A nanobody against a nucleotidyltransferase domain-containing protein

The starting design is a nanobody that rests all three CDR loops and part of its framework on a nucleotidyltransferase domain-containing protein from an Alphaproteobacteria bacterium. All structures here are computed, and every effect on binding comes from calculation rather than experiment.

Target sequence: MHTISEPFEAARFAASVVRRHIPDPSYKVFLFGSRADGSAHERSDIDIGIEGPAPVASAILAAIEDDLEEAPTLYSFDFVDFSRLPEKVRQVAQTRTSL

Starting nanobody: QVQLVESGGGLVQAGGSLRLSCAASGALSSFLVATWFRQAPGKEREFVAAVFARAPDTTYLPSVKGRFTISRDNAKNTVYLQMSSLKPEDTAVYYCGGYERSSRRGALIYTYWGQGTQVTVSS

Folding the sequences together gives this model.
């Protein structure tokens, strides 16, 4: 098993995990936070967001988080369903990198 | 459970400035987003500003953009709202809010509100 050492490759791997559980293309998967705006430190978490027409069921989000814990990388993931935030609050993520 | 306490409100003349503070009882860095909302008499609570707890990204209500600045100091567990060029229309109770994700189940979002601080802008 090979460890993913590049942060963007780790993010793409996380997105593939999300897509296995949420194949619906109306849900967008993206980097946000320090990895998206370029302010990341070497040990910064990788912030993965998802946003779609409705909040994702809690059981599905938990399954995604369990699979992300198994990812072959030294990075930690923060996974957030932006569909659970008020629309105007979601706009805080002005810098997003599509995955 | 995190508690949020606002301060810094008061009476100010139109065109003036005021700085609101919001002290959090827990680690501010555990929040996803810190926010300010406001509520004027007889009106619905209105979004004012938001900032990521661990990144510089912000967003503002269009009518306050350029006049208000949200910021946070994670070392002091404090969120700020710097208000300038104040107008009578900005008169409201200002509420600090926070959106905290569960570290075990990052899907759950807990929302916290303070008791509010009154801002009154006289003409």
């Amino acid at each position: 098993m090979h460890t993913i050492s590049e942060p963007f490759e780790a993010a793409r791997f996380a997105a593939s995990v999300v897509r296995r559980h949420i194949p619906d293309p109306s849900y967008k998967v993206f980097l946000f936070g320090s990895r998206a705006d370029g302010s990341a430190h070497e040990r910064s978490d990788i912030d993965i967001g998802i946003e779609g027409p409705a909040p994702v069921a809690s059981a599905i989000l938990a399954a995604i988080e369990d699979d992300l814990e198994e990812a072959p990388t030294l990075y930690s993931f923060d996974f957030v369903d932006f569909s659970r935030l008020p629309e105007k609050v979601r706009q805080v993520a002005q810098t997003r990198t599509s995955l | 459970q995190v508690q949020l306490v606002e301060s810094g409100g008061g009476l100010v003349q139109a065109g003036g400035s005021l700085r609101l503070s919001c002290a959090a009882s827990g680690a501010l860095s555990s929040f996803l987003v810190a926010t300010w909302f406001r509520q004027a008499p007889g009106k619905e609570r209105e979004f004012v500003a938001a900032v990521f707890a661990r990144a510089p990204d912000t967003t503002y209500l269009p009518s306050v953009k350029g006049r208000f600045t949200i910021s946070r100091d994670n070392a002091k567990n404090t969120v700020y709202l710097q208000m300038s060029s104040l107008k009578p229309e900005d008169t409201a109770v200002y509420y600090c809010g926070g959106y905290e994700r569960s570290s075990r189940r990052g899907a759950l979002i807990y929302t916290y509100w303070g008791q509010g601080t009154q801002v009154t802008v006289s003409s």

Numbering runs sequentially along each chain rather than following an antibody scheme. The binder's Leu32, Val33, Phe47, Ala50, Phe52 and Tyr99 cover a largely hydrophobic patch formed by the target's Phe32, Val80, Leu85, Val89 and Val92. In CDR2, Arg54 pairs with the target's Asp45, Asp47 and Asp78, while Asp57 lies near the like-charged target Asp37. In CDR3, Arg101 also reaches Asp78, and the backbone of Gly106 and Ala107 hydrogen-bonds to the target's Glu65. This design is the first lead, and each variant is made from, and compared with, the current lead.

V33I is expected to reduce affinity. This CDR1 position lies against the target's Val89 and Val92 with either side chain. The extra carbon finds no new partner, which suggests that valine already fills the available space.

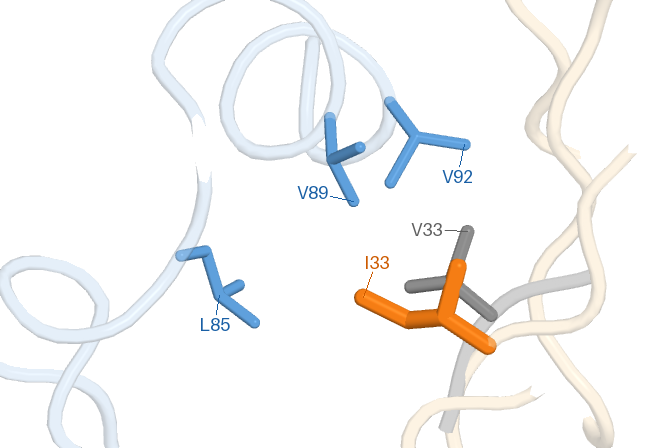
V33I beside the target's Leu85, Val89 and Val92, with the old side chain gray, the new one orange and target residues blue. Here and below, any dashes link polar atoms that lie close in one sampled model; some don't hold up in repeat predictions, and the text doesn't count them.

A50R/T58N is expected to reduce affinity sharply. In the lead's CDR2, Ala50 touches the target's Val92 and the Thr58 backbone bonds to its Gln94, but the variant cannot be placed reliably. A long, charged arginine seems ill suited to a hydrophobic contact, although the asparagine may share the blame.

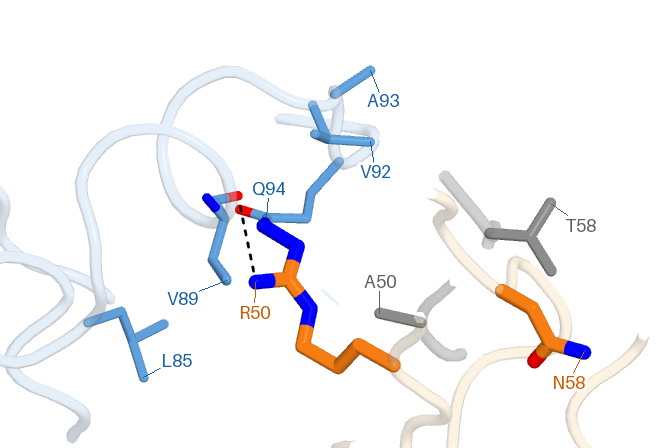
A50R/T58N with the target's Val89, Val92 and Gln94.

A large loss of affinity is expected from A50I/V51Y. Both substitutions add bulk near the target's Val92, which Ala50 meets directly and Val51 only grazes. No dependable binding arrangement emerges, so keeping position 50 hydrophobic does not suffice in this combination.

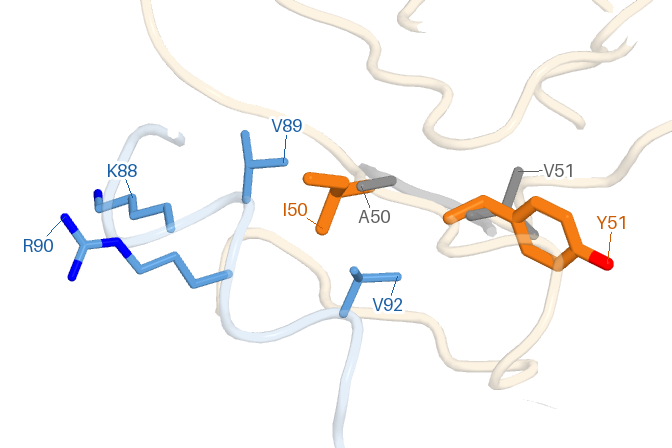
A50I/V51Y laid onto the earlier design's pose, near the target's Lys88, Val89 and Val92.

F52L/A107G is expected to enhance affinity. In CDR2, Phe52 spans the target's Phe32, Phe82, Val92 and Ala93, whereas leucine keeps only Val92. In CDR3, glycine gives up alanine's packing on target Leu61 and its backbone bond to Glu65. Elsewhere, however, the binder's Asp57 gains hydrogen bonds to the backbone of Gln94 and Thr95, and its Gly106 gains one to Ser58. Smaller residues may let the loops settle more favorably, though neither substitution can be credited alone. This variant becomes the current lead.

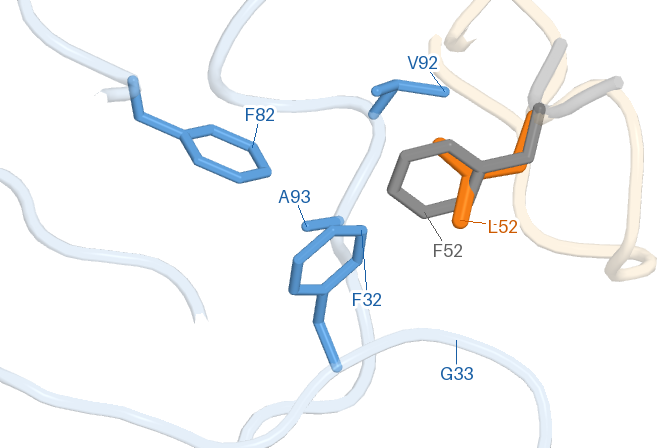
F52L among the target's Phe32, Phe82, Val92 and Ala93.

With A50L/T58S/G106H, affinity is expected to fall steeply. The modelled complex is too uncertain to assign new contacts. Leucine may crowd the target's Val92, and histidine may disturb the Gly106 backbone bonds to target Ser58 and Glu65. Thr58 has little contact left to lose.

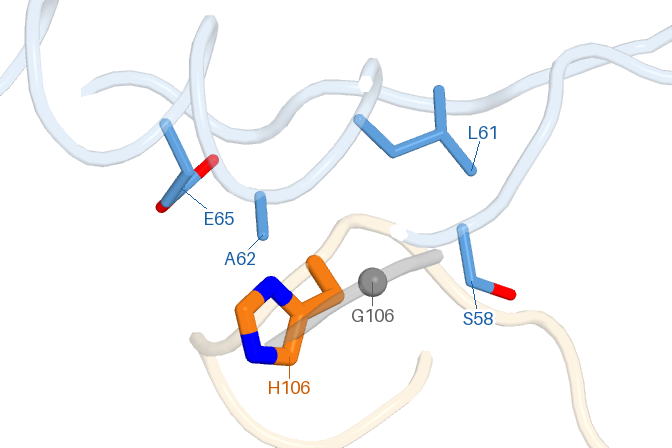
G106H near the target's Ser58, Leu61, Ala62 and Glu65.

V33I/D57L/R101V is expected to reduce affinity greatly. Ile33 keeps valine's partners. Leu57 rests on the target's Gly33 and Asp37, removing a like-charge pairing but also the hydrogen bonds to Gln94 and Thr95. Val101 cannot replace arginine's salt bridge to target Asp78, and the binder's Arg105 loses its bridge to Asp66. The lost polar contacts probably outweigh any relief of repulsion.

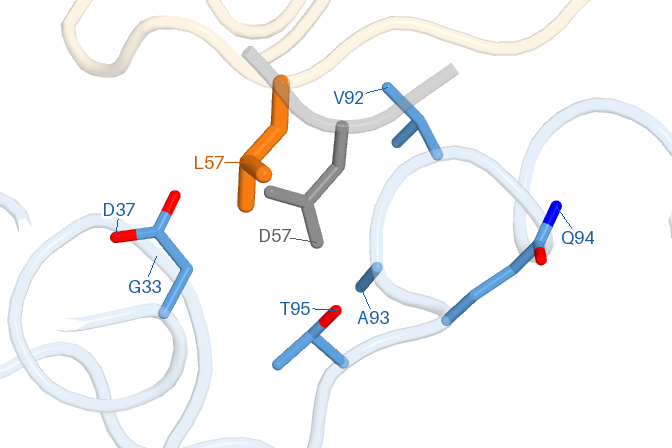
D57L with the target's Gly33, Asp37, Gln94 and Thr95.

A50V/D57K/G107L is expected to bring a major reduction in affinity. Lysine might seem a good match for the target's Asp37, but it cannot accept the backbone hydrogen bonds that Asp57 does. The other substitutions enlarge small residues near target Val92 and Leu61. With no trustworthy model of the complex, their shares cannot be separated.

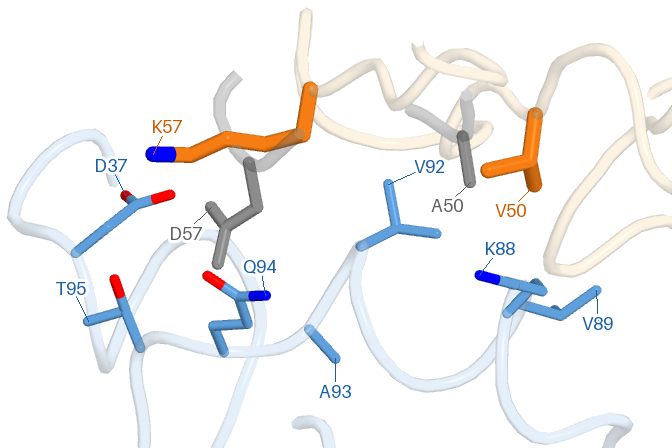
D57K and A50V near the target's Asp37, Val92, Gln94 and Thr95.

L108S is expected to leave affinity essentially unchanged. Leu108 in CDR3 only brushes the target's Ser58 and Arg84, and serine makes no lasting contact, so this side chain appears dispensable. The binder's Leu52 picks up target Phe32 without evident benefit, and the current lead stays.

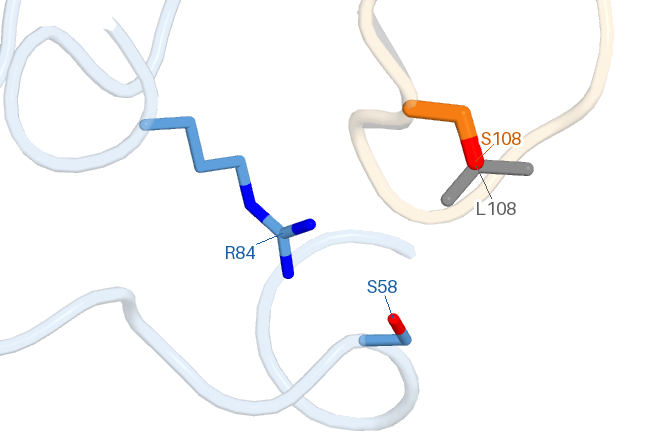
L108S near the target's Ser58 and Arg84.

For L52M, a reduction in affinity is expected. Methionine reaches beyond the target's Val92 to Phe32 and Ala93, and the Thr58 backbone regains its bond to Gln94. Yet the binder's Ala55, Arg105 and Gly106 lose their contacts with target Gly33, Asp66 and Ser58, respectively. Wider packing here seems to cost the fit elsewhere.

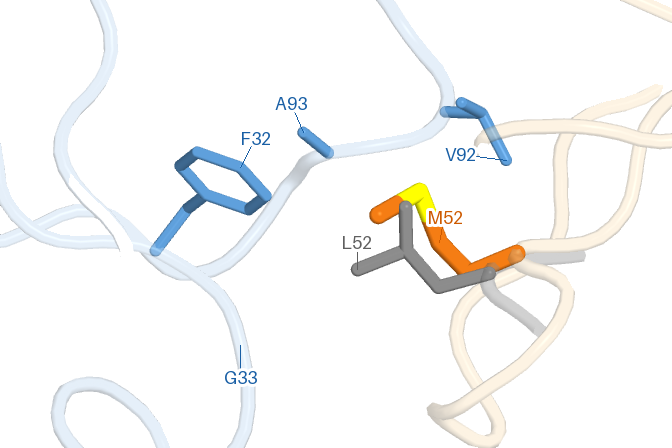
L52M beside the target's Phe32, Val92 and Ala93.

T58Q/R101I is expected to reduce affinity. Gln58 remains as peripheral as threonine, while Ile101 exchanges the salt bridge to the target's Asp78 for packing on Val80. The binder also loses the Thr35 contact with Val89 and the Arg105 bridge to Asp66. A hydrophobic contact looks like poor compensation for charge pairing on this acidic surface.

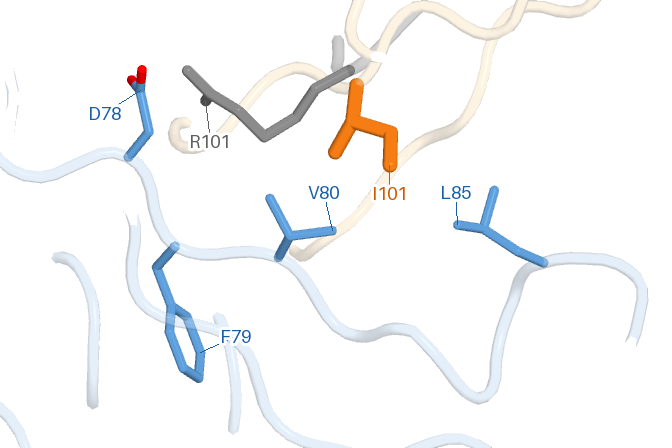
R101I with the target's Asp78, Phe79 and Val80.

Affinity is expected to drop substantially with Y99L/I109M. In CDR3, the tyrosine ring covers the target's Leu85, Pro86 and Val89, but leucine reaches only Leu85. Met109 loses the hold that isoleucine has on that same residue. Both changes thin the cover over the hydrophobic patch, a likely source of the loss.

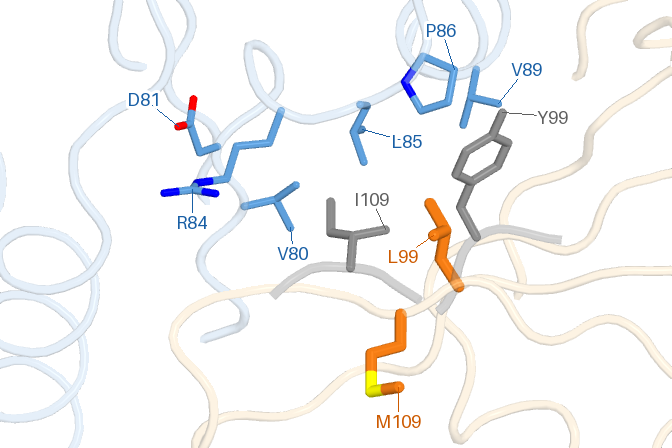
Y99L/I109M around the target's Leu85, Pro86 and Val89.

G106P is expected to reduce affinity. Proline packs against the target's Ala62 and Glu65, but glycine's backbone bonds to Ser58 and Glu65 disappear, plausibly because proline lacks an amide hydrogen and restricts the loop. Binder Gly107 gains a bond to Arg84, while Arg105 releases Asp66 and Ile109 leaves Leu85.

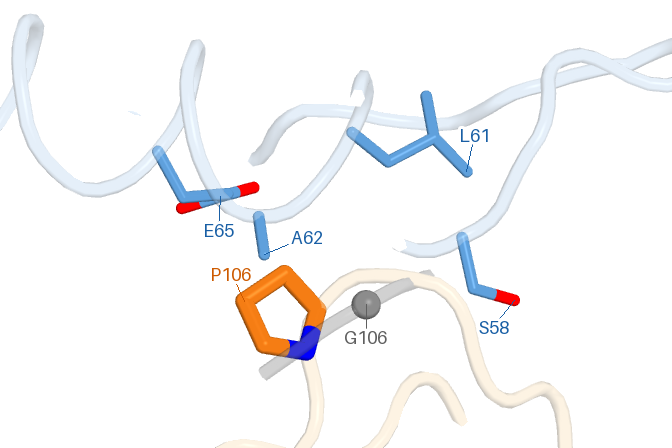
G106P beside the target's Ser58, Ala62 and Glu65.

An enhancement of affinity is expected from R54K/P56Q/L108S. Arg54, which bridges to the target's Asp78 in the lead, becomes a lysine that pairs with Asp45. Pro56 hardly meets the target, whereas Gln56 forms a backbone hydrogen bond to Asp37, perhaps helped by release from the proline ring. The binder's Ala55 and Leu52 add packing on target Ser34 and Phe32, though Thr35 leaves Val89. Ser108 stays clear of the target and was neutral alone, so the CDR2 pair probably supplies the gain. All three substitutions pass into the current lead.

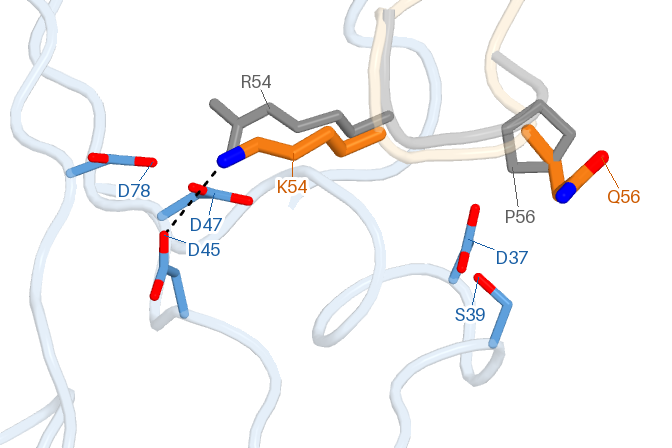
R54K/P56Q near the target's Asp37, Ser39, Asp45 and Asp78.

L52M/R105T is expected to reduce affinity severely. Met52 adds the target's Ala93 to leucine's contacts. Arg105 packs along the target helix at Ala62 and Glu65 and forms salt bridges to Asp66 and Glu69, all of which threonine forfeits. The neighboring Gly106 loses its backbone bonds too. Methionine was already unfavorable alone, and loosening CDR3 from this helix probably deepens the loss.

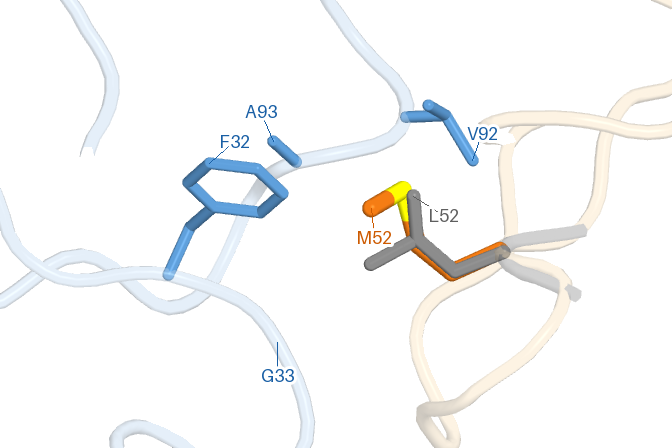
L52M with the target's Phe32, Gly33, Val92 and Ala93.

A34M is expected to enhance affinity. Neither alanine nor methionine at this CDR1 position makes steady contact with the target, so the contacts do not explain the gain. Better support for the loop from within the nanobody is one possibility. Met34 is kept in the current lead.

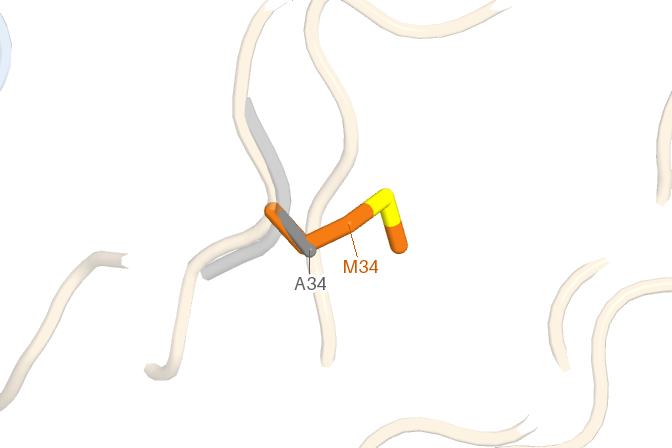
A34M, with no target residue close enough to be drawn.

D57R/I109T is expected to reduce affinity by a wide margin. Arg57 forms a salt bridge with the target's Asp37, but aspartate's hydrogen bonds to Asp37, Gln94 and Thr95 are gone. Thr109 drops isoleucine's packing on target Arg84 and Leu85. The binder shifts, gaining a bridge from Arg104 to Asp66 while losing contacts at Ala50, Ala55 and Gln56. The new charge pairs apparently cannot repay the disrupted fit.

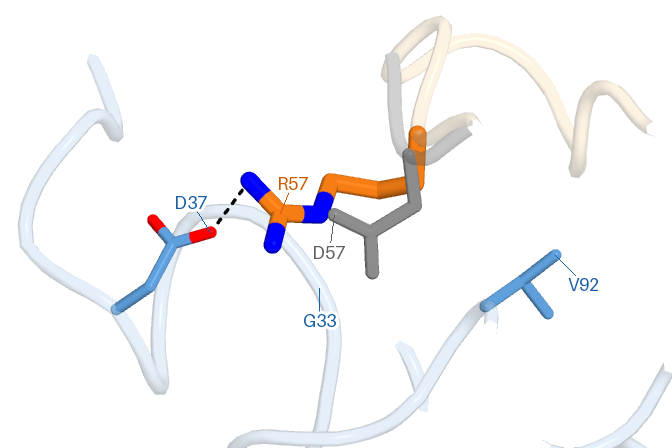
D57R near the target's Gly33, Asp37 and Val92, with the old binder laid onto the new pose.

Y99T is expected to cause a steep decline in affinity. Threonine leaves the target's Pro86 and scarcely reaches Leu85 and Val89. New hydrogen bonds from the binder's Thr58 and Thr59 do not compensate. This single substitution is direct evidence from the models that the patch favors tyrosine's broad ring.

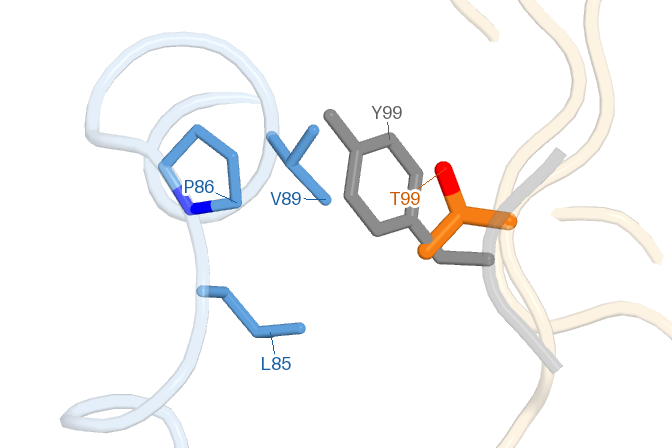
Y99T beside the target's Leu85, Pro86 and Val89.

Greatly reduced affinity is expected for L32I/L52F/R105D. Ile32 keeps the target's Val80 but loses Phe32 and Leu85, while the restored Phe52 adds Gly33. Asp105 gives up all of arginine's contacts and presumably is repelled by the acidic helix. CDR2 also loses contacts with target Ser34, Asp37 and Ser39, so the damage may have several sources.

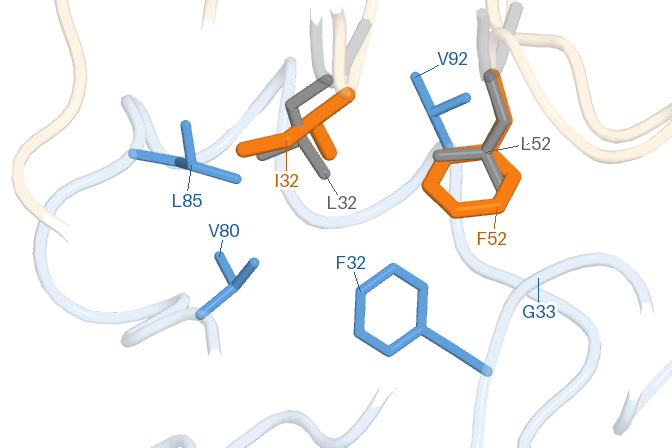
L52F and L32I among the target's Phe32, Val80, Leu85 and Val92.

L32W/L52M is expected to reduce affinity strongly. Trp32 extends leucine's contacts to the target's Phe82, Val89 and Val92, and Met52 adds Gly33 and Ala93. However, the binder's Val33 leaves Val89, and Lys54 loses its bridges to Asp45 and Asp78, although Arg101 gains one to Asp47. The larger side chains seem to displace their neighbors by overfilling the patch.

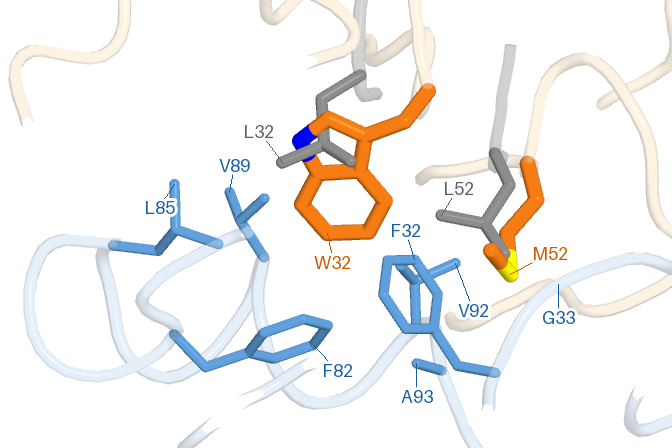
L32W/L52M with the target's Phe32, Phe82, Leu85, Val89 and Val92.

The best design overall carries A34M/F52L/R54K/P56Q/A107G/L108S. Its interface is modelled with confidence, and its predicted affinity is far above that of the starting design.

Final nanobody: QVQLVESGGGLVQAGGSLRLSCAASGALSSFLVMTWFRQAPGKEREFVAAVLAKAQDTTYLPSVKGRFTISRDNAKNTVYLQMSSLKPEDTAVYYCGGYERSSRRGGSIYTYWGQGTQVTVSS

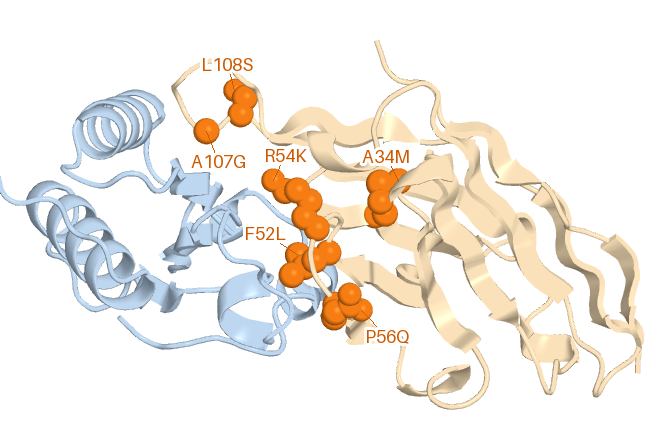
The whole final complex, with the target pale blue, the binder pale orange and side chains that differ from the start as orange spheres.

The predictions favor a closely fitted hydrophobic center. Over the target's Phe32, Val80, Leu85, Pro86, Val89 and Val92, the binder does best with Leu32, Val33, Leu52, Ile109 and the aromatic Tyr99, alongside an untested Phe47. Position 50 appears to need a small residue, since every enlargement left the complex uncertain, though always in company with other substitutions. Behind the interface, methionine is preferred to alanine at position 34.

Around that center, the predictions favor positive side chains at binder positions 54, 101 and 105, facing the target's Asp45, Asp78, Glu65, Asp66 and Glu69. They also favor Asp57 for its hydrogen bonds to target Gln94 and Thr95 despite the nearby Asp37, with Gln56 beside it, and glycines at 106 and 107 against the target helix. The changes to avoid are shrinking Tyr99, removing those positive charges, replacing Asp57 merely to match a neighboring charge, and adding bulk that wins local contact at the expense of the surrounding polar bonds.